User: A phenylalanine on a helix, near an arginine and a glycine-rich stretch, marks this site on a bacterial Impact N-terminal domain-containing protein.

The target sequence is: MNYIDTIYTDTLEVKQSKFIAYLTPYADFEKILMKLKQEYPKARHFVVAYRYLNKYEQIVEYSSDDGEPKGTSGKPSLFVLQGANLINTAVIVVRYFGGTKLGPGGLVRAYSDAINLSLQKAKLLEYKKEVEVDIRFEYSNIRMVEYECEELSIEIVQKSFDSQSLYKLRASKEGMDLFFKKMSRLVEVV

The starting minibinder, 63 residues long, is: DRDRDRDREIKEAIRNAFIAIFNAILAALREARERGDDDDYDDDEEGDQLLFQLFQAMEAFMQ

Predicted complex (target, then binder):
């Protein structure tokens, strides 16, 4: 799964209509949509699609044609997000000056092409679910624990010390599983 | 259940195939436009009909 960490935009012009695609992190979607409606007060269509993970790690999808003929814009836009395996991402396509009418297939192509232009600029980042685990271990093992964390790209978020060392670790599930495979005899999960 | 898991996997594989075909048609239409001149974009009615028919078939299958 992929995500983006910033907004990307590009414009397709077809038969005097502009299709302005905005790819944004889903977290910014409502803010960006509100801003675009203020920026383009005469635009007739703000076509929307998004894909995000809820708190149960389930994919939630949405699309809206926003006054375009049913199935010609929202669903094709969602389809582009699915094809790029994008998560936690929204797209808004503003159709400005809806000049000469396009047929249903022309709309599908125009919306898809506009979004793909924006995707060509996008740096897609690999989504990795991170987990946090608290571990306790003897002071004599600090060097080994820190060495393995560095080797496995595990973040040490917090260090505390009482009768033993107490670390909060953050990593992907895969990285954490590898860490415990190597270190299970030396550390205790709190 | 195992049958529901298999059906889900088959639907996902078919959806991915539709996505690949759709993107291939878009790429072919883009390449044809570049060879034929940029002003032909709006005259690709046959390609547009293929895209729409493919998309409708995908939606019907995914129901």
């Amino acid at each position: 799964m992929n995500y983006i960490d910033t907004i990307y935009t590009d414009t397709l012009e077809v038969k005097q209509s502009k299709f302005i695609a905005y790819l944004t992190p889903y977290a910014d979607f409502e803010k960006i949509l509100m801003k675009l409606k203020q920026e383009y007060p005469k635009a007739r269509h703000f076509v929307v699609a998004y894909r995000y993970l809820n708190k149960y790690e389930q994919i939630v999808e949405y699309s809206s044609d926003d006054g375009e003929p049913k199935g010609t814009s929202g669903k094709p836009s969602l389809f582009v997000l699915q094809g790029a395996n994008l998560i936690n991402t929204a797209v808004i396509v503003v159709r400005y000056f809806g000049g000469t009418k396009l047929g249903p297939g022309g709309l599908v192509r125009a919306y898809s092409d506009a979004i793909n232009l924006s995707l060509q600029k996008a740096k897609l980042l690999e989504y990795k679910k991170e987990v946090e685990v608290d571990i306790r271990f003897e002071y004599s093992n600090i060097r080994m624990v820190e060495y393995e964390c560095e080797e496995l790209s595990i973040e040490i978020v917090q260090k505390s010390f009482d009768s033993q060392s107490l670390y909060k670790l953050r990593a992907s599930k895969e990285g954490m599983d590898l860490f415990f495979k190597k270190m299970s005899r030396l550390v205790e999960v709190v | 259940d195992r049958d529901r898991d298999r059906d889900r996997e088959i639907k996902e594989a078919i959806r991915n195939a539709f996505i690949a075909i759709f993107n291939a048609i878009l790429a072919a239409l883009r390449e044809a436009r570049e060879r034929g001149d940029d002003d032909d974009y709006d005259d690709d009615e046959e390609g547009d009909q293929l895209l729409f028919q493919l998309f409708q078939a995908m939606e019907a299958f995914m129901q």

How do they fit together?

Expert: Two binder helices meet the target around its F79, while the loop between them reaches toward its K15 and R109. All structures and binding effects here are computed, and none is measured in an experiment. Each variant is compared with the reference, the best design up to that point.

User: What does the binder swap D42Q do?

Expert: Loop residue D42 rests against target K15. With glutamine there, predicted affinity is essentially unchanged, and the starting design remains the reference. Q42 keeps that contact, suggesting the negative charge is dispensable.

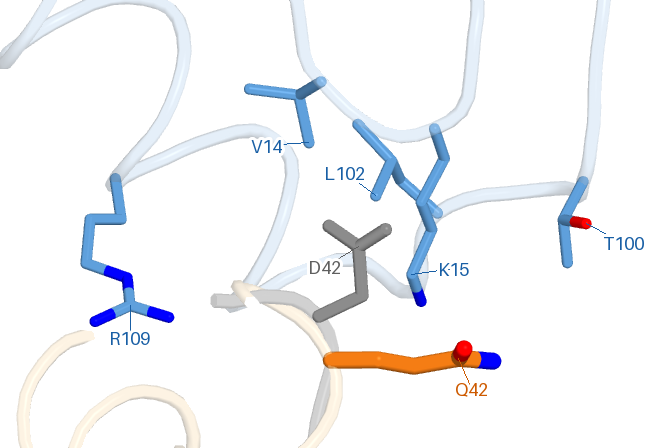
Binder swap D42Q near target K15 and L102, with the old side chain gray, the new one orange and target residues blue. These views use one predicted model apiece and draw its polar contacts as dashes; the description keeps to bonds found in a majority of the models.

User: And F52W, in the second helix?

Expert: F52 lies against target P104 and G105. The swap is predicted to strengthen binding, so this variant becomes the reference. W52 keeps both contacts and adds target G71, T72 and V108. Glycines leave the backbone accessible, and the broader indole ring probably covers that surface more fully.

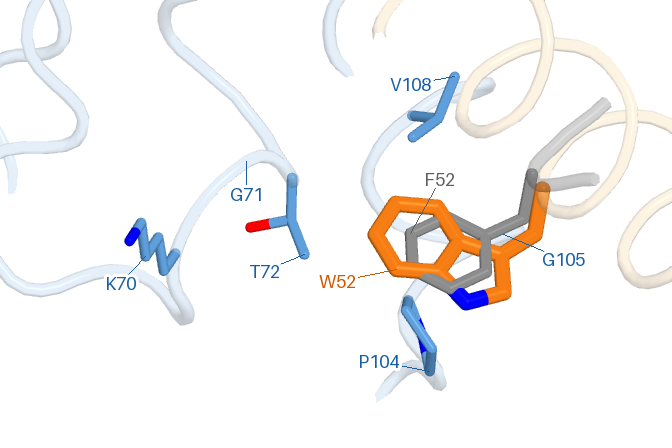
Binder swap F52W among target G71, T72, P104, G105 and V108.

User: What about L51Y together with W52H?

Expert: L51, also in the second helix, touches target R109, while W52 covers the patch around target P104. Predicted affinity decreases sharply, and neither swap is kept. The variant has no reliable bound arrangement from which to read contacts. A smaller, more polar histidine may cover the patch poorly, or tyrosine may crowd its neighbors.

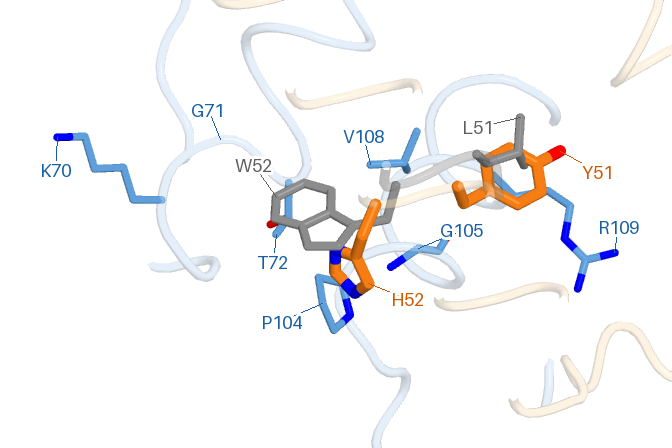
Binder swaps L51Y and W52H, overlaid on the reference pose, near target T72, P104 and R109.

User: Suppose F18V, D44W and D48S come together.

Expert: F18 in the first helix grazes target F79, and loop residue D44 grazes target R109. D48 in the second helix meets target G105 and G106 and forms a salt bridge with R109. Predicted affinity holds about level, so the reference stands. W44 spreads over target V14, K15, G106 and R109, while S48 keeps only G105 and V18 has no lasting contact. The added packing may offset the lost salt bridge.

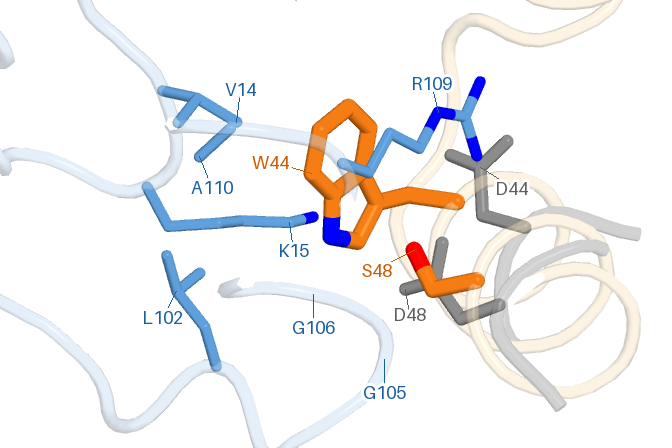
Binder swaps D44W and D48S beside target V14, K15, G105 and R109.

User: How does M62R fare?

Expert: M62, near the end of the second helix, has no consistent target partner. Arginine is predicted to weaken binding and is not adopted. It finds no partner either, so the contacts offer no clear explanation, though repulsion from nearby target K75 is possible.

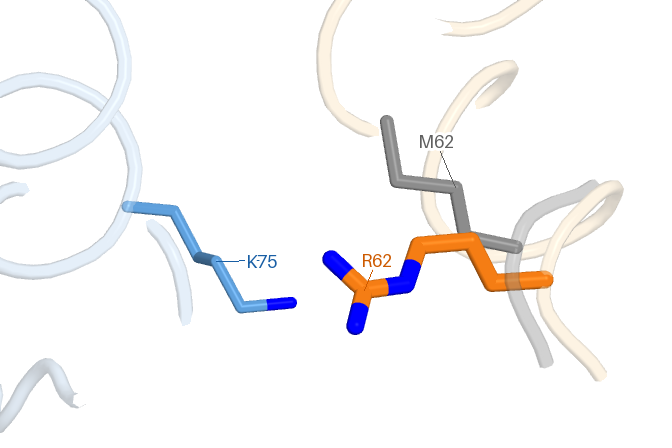
Binder swap M62R near target K75, with the old binder overlaid on the new pose.

User: What happens with E45N?

Expert: E45 sits in the loop without a stable hold on the target. Predicted affinity increases, and N45 joins the reference. It only brushes target R109, but binder D38 gains a salt bridge to that arginine, and binder Y41 adds contacts with target G106 and A110. Removing a charge from this very acidic loop may help it settle.

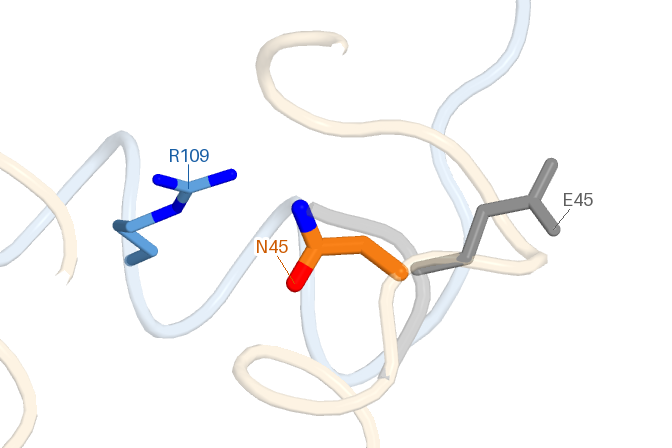
Binder swap E45N beside target R109.

User: And Y41D, in the same loop?

Expert: Y41 lies against target V14, G106, R109 and A110 and hydrogen-bonds to D113. This swap is predicted to weaken binding, so tyrosine stays. D41 maintains none of those contacts. Aspartate is probably too short to replace the ring, and its charge would suit target D113 poorly.

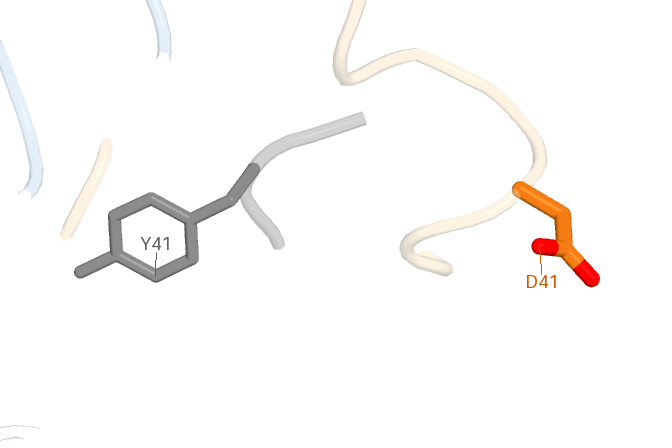
Binder swap Y41D, with the old binder overlaid on the new pose and no target residues drawn.

User: What comes of pairing I19V with W52L?

Expert: I19 in the first helix touches target F79, Q82 and G83, and W52 currently touches target G71, T72, P104 and V108. Predicted affinity decreases, and the pair is dropped. V19 loses G83, while L52 reaches only P104 and G105. Losing the indole's coverage is a plausible cause, though this variant does not isolate it.

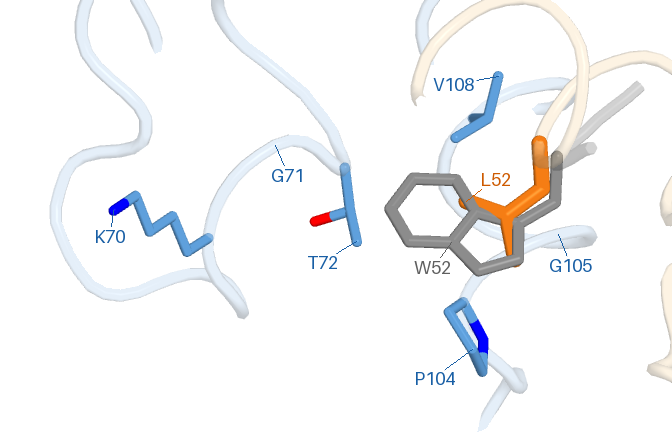
Binder swap W52L among target G71, T72, P104 and G105.

User: What about F55M?

Expert: F55, in the second helix, sits against target K75, P76 and F79. Methionine is predicted to strengthen binding and is carried forward. It retains those partners and reaches target V108, while binder F22 gains target P76 and binder L51 gains V108. A flexible hydrophobic chain seems to fit this space better than a rigid ring.

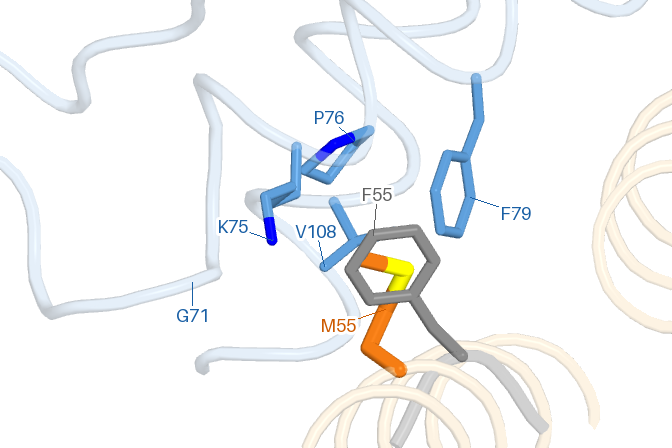
Binder swap F55M beside target K75, P76, F79 and V108.

User: How does D42E compare?

Expert: In the current reference, D42 forms a salt bridge with target K15. Predicted affinity hardly moves, so aspartate remains. The longer E42 only skims K15, which suggests this salt bridge contributes little, as is common for charge pairs exposed to water.

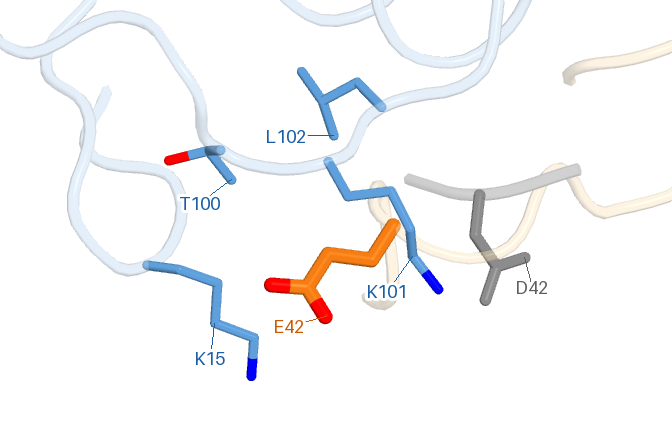
Binder swap D42E near target K15, K101 and L102.

User: And I19F with F22L?

Expert: Both sit in the first helix, where I19 meets target F79 and Q82, and F22 meets target P76, F79 and V108. Together the swaps are predicted to weaken binding, leaving the reference as it is. F19 adds target G83, but L22 makes only glancing contact with F79. A ring at 19 may be unable to compensate for the packing lost at 22.

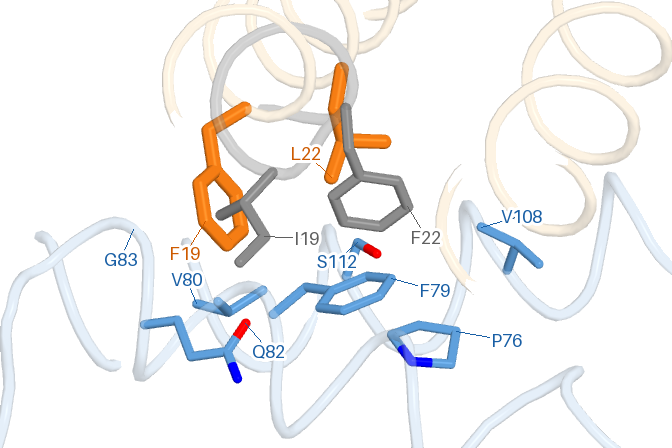
Binder swaps I19F and F22L around target P76, F79, Q82 and V108.

User: What if D42E is combined with M55Y?

Expert: D42 pairs with target K15, and M55 touches target K75, P76, F79 and V108. There is a large decrease in predicted affinity, and the variant is set aside. E42 keeps the salt bridge here. Y55 hydrogen-bonds to the backbone of target G71 but loses V108. Since D42E alone is neutral, tyrosine is the likely cause, perhaps because its bulk and hydroxyl fit this hydrophobic space badly.

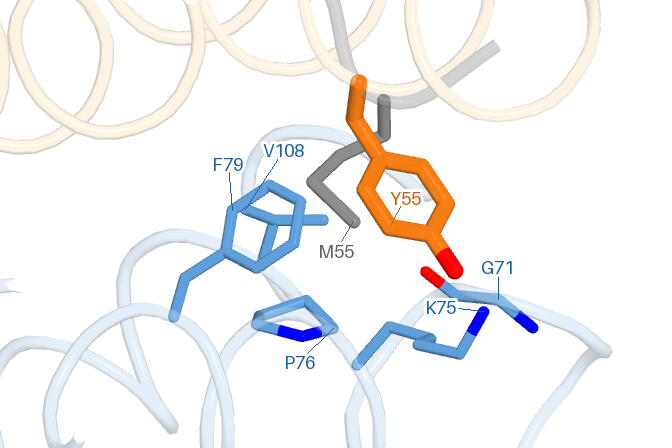
Binder swap M55Y among target G71, K75, P76, F79 and V108.

User: What does D40E do?

Expert: Loop residue D40 lightly touches target K15 and R109. Predicted affinity stays about the same, as does the choice of reference. E40 brushes only R109, and binder D42 loses its salt bridge, again suggesting that pairing with K15 matters little.

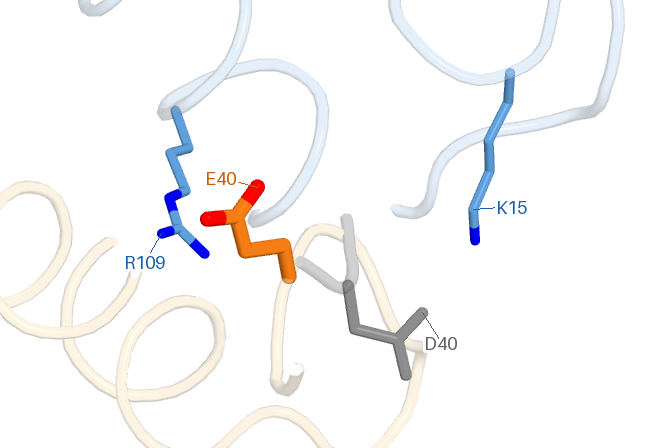
Binder swap D40E near target K15 and R109.

User: How about L26H plus D38N?

Expert: L26 in the first helix leans on target R109 and S112, and loop residue D38 forms a salt bridge with R109. The pair is predicted to weaken binding greatly and is discarded. H26 touches target S112 and hydrogen-bonds to D113 and N116, while N38 loses its hold. Both positions thus let go of R109, and the new hydrogen bonds may not repay the cost of removing water from polar groups. Either swap could be responsible.

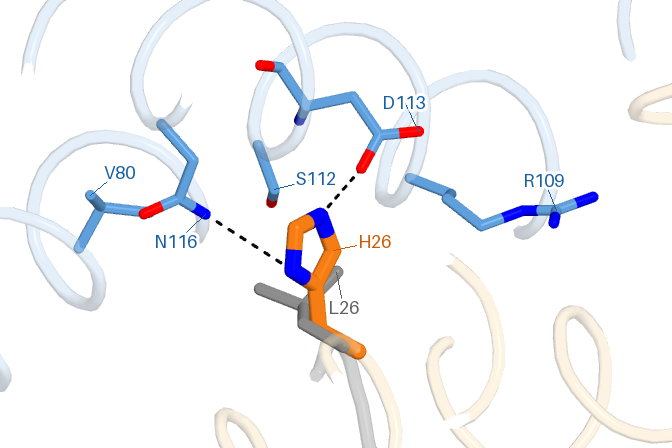
Binder swap L26H beside target R109, S112, D113 and N116.

User: And I19V alongside M58Y?

Expert: I19 contacts target F79 and Q82, and M58 in the second helix also touches F79. Predicted affinity increases, and both swaps enter the reference. V19 keeps its partners, Y58 spans target K75 and F79, and binder R15 gains a hydrogen bond to Q82. An aromatic ring against the lysine's hydrocarbon stem could explain the gain, though valine may contribute too.

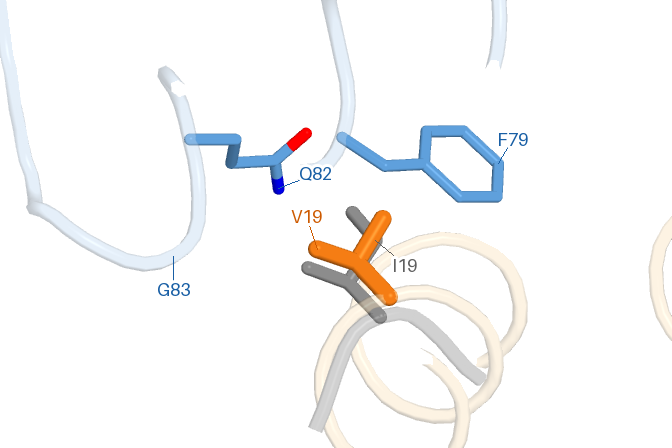
Binder swap I19V beside target F79, Q82 and G83.

User: What about A24R, E46P and D48N together?

Expert: A24 in the first helix and E46 at the start of the second have no regular target contacts. D48 touches target G105 and forms a salt bridge with R109. This combination is predicted to strengthen binding and becomes the reference. R24 and P46 stay off the target, N48 hydrogen-bonds to R109, and binder D43 gains contact with target G103 and a hydrogen bond to the G105 backbone. Proline may steady the junction of loop and helix, but no single swap can be credited.

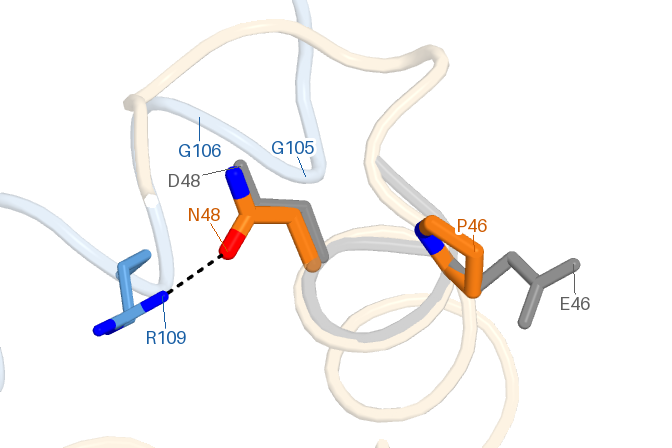
Binder swaps E46P and D48N near target G105, G106 and R109.

User: What happens with N16G, V19L and R33V?

Expert: All lie in the first helix. N16 hydrogen-bonds to target Q82, V19 touches target F79 and Q82, and R33 forms a salt bridge with target D113, close to the like charge of R109. Predicted affinity decreases steeply, so the reference is retained. L19 keeps the same partners, but G16 loses the hydrogen bond and V33 the salt bridge. Binder R15 and N23 also lose hydrogen bonds. Those losses, along with glycine's tendency to loosen helices, probably act together.

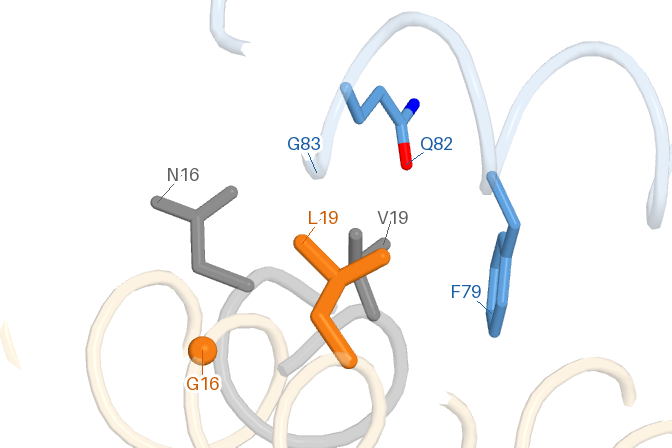
Binder swaps N16G and V19L near target F79, Q82 and G83.

User: Which design comes out best overall?

Expert: It is the one carrying I19V, A24R, E45N, E46P, D48N, F52W, F55M and M58Y. Its predicted affinity is far higher than that of the starting design, and its interface is modelled with confidence.

Its sequence is: DRDRDRDREIKEAIRNAFVAIFNRILAALREARERGDDDDYDDDNPGNQLLWQLMQAYEAFMQ

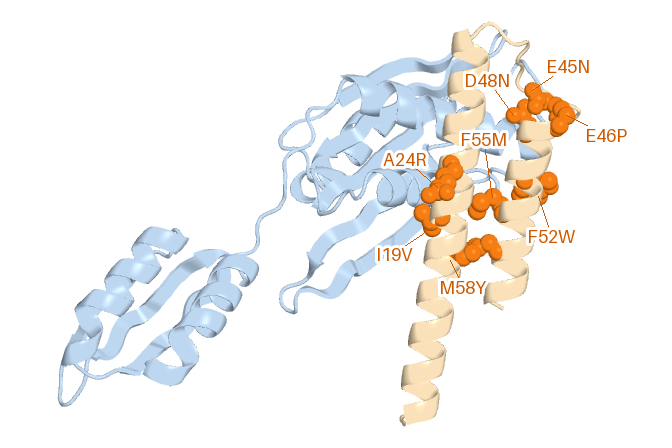
The whole final complex, with the target pale blue, the binder pale orange and side chains that differ from the start as orange spheres.

User: So what does this target want from a binder?

Expert: The predictions favor hydrophobic packing around target F79, supplied by binder V19, F22, M55 and Y58. Single swaps support a flexible methionine at 55, a broad tryptophan at 52 over target P104 and G105, and a tyrosine at 41 that lies on target R109 and bonds to D113. They also favor asparagine over glutamate at 45.

Less directly, combined swaps support leucines at binder positions 26 and 51, a hydrogen-bonding side chain at 48 for target R109, and polar partners at 16 and 33 for target Q82 and D113. Binder positions 40 and 42 tolerate conservative changes.

The predictions argue against aspartate at binder position 41, tyrosine at 55 and arginine at 62, and against combinations that shrink the aromatic side chains at 22 or 52 or strip polar contacts from the first helix.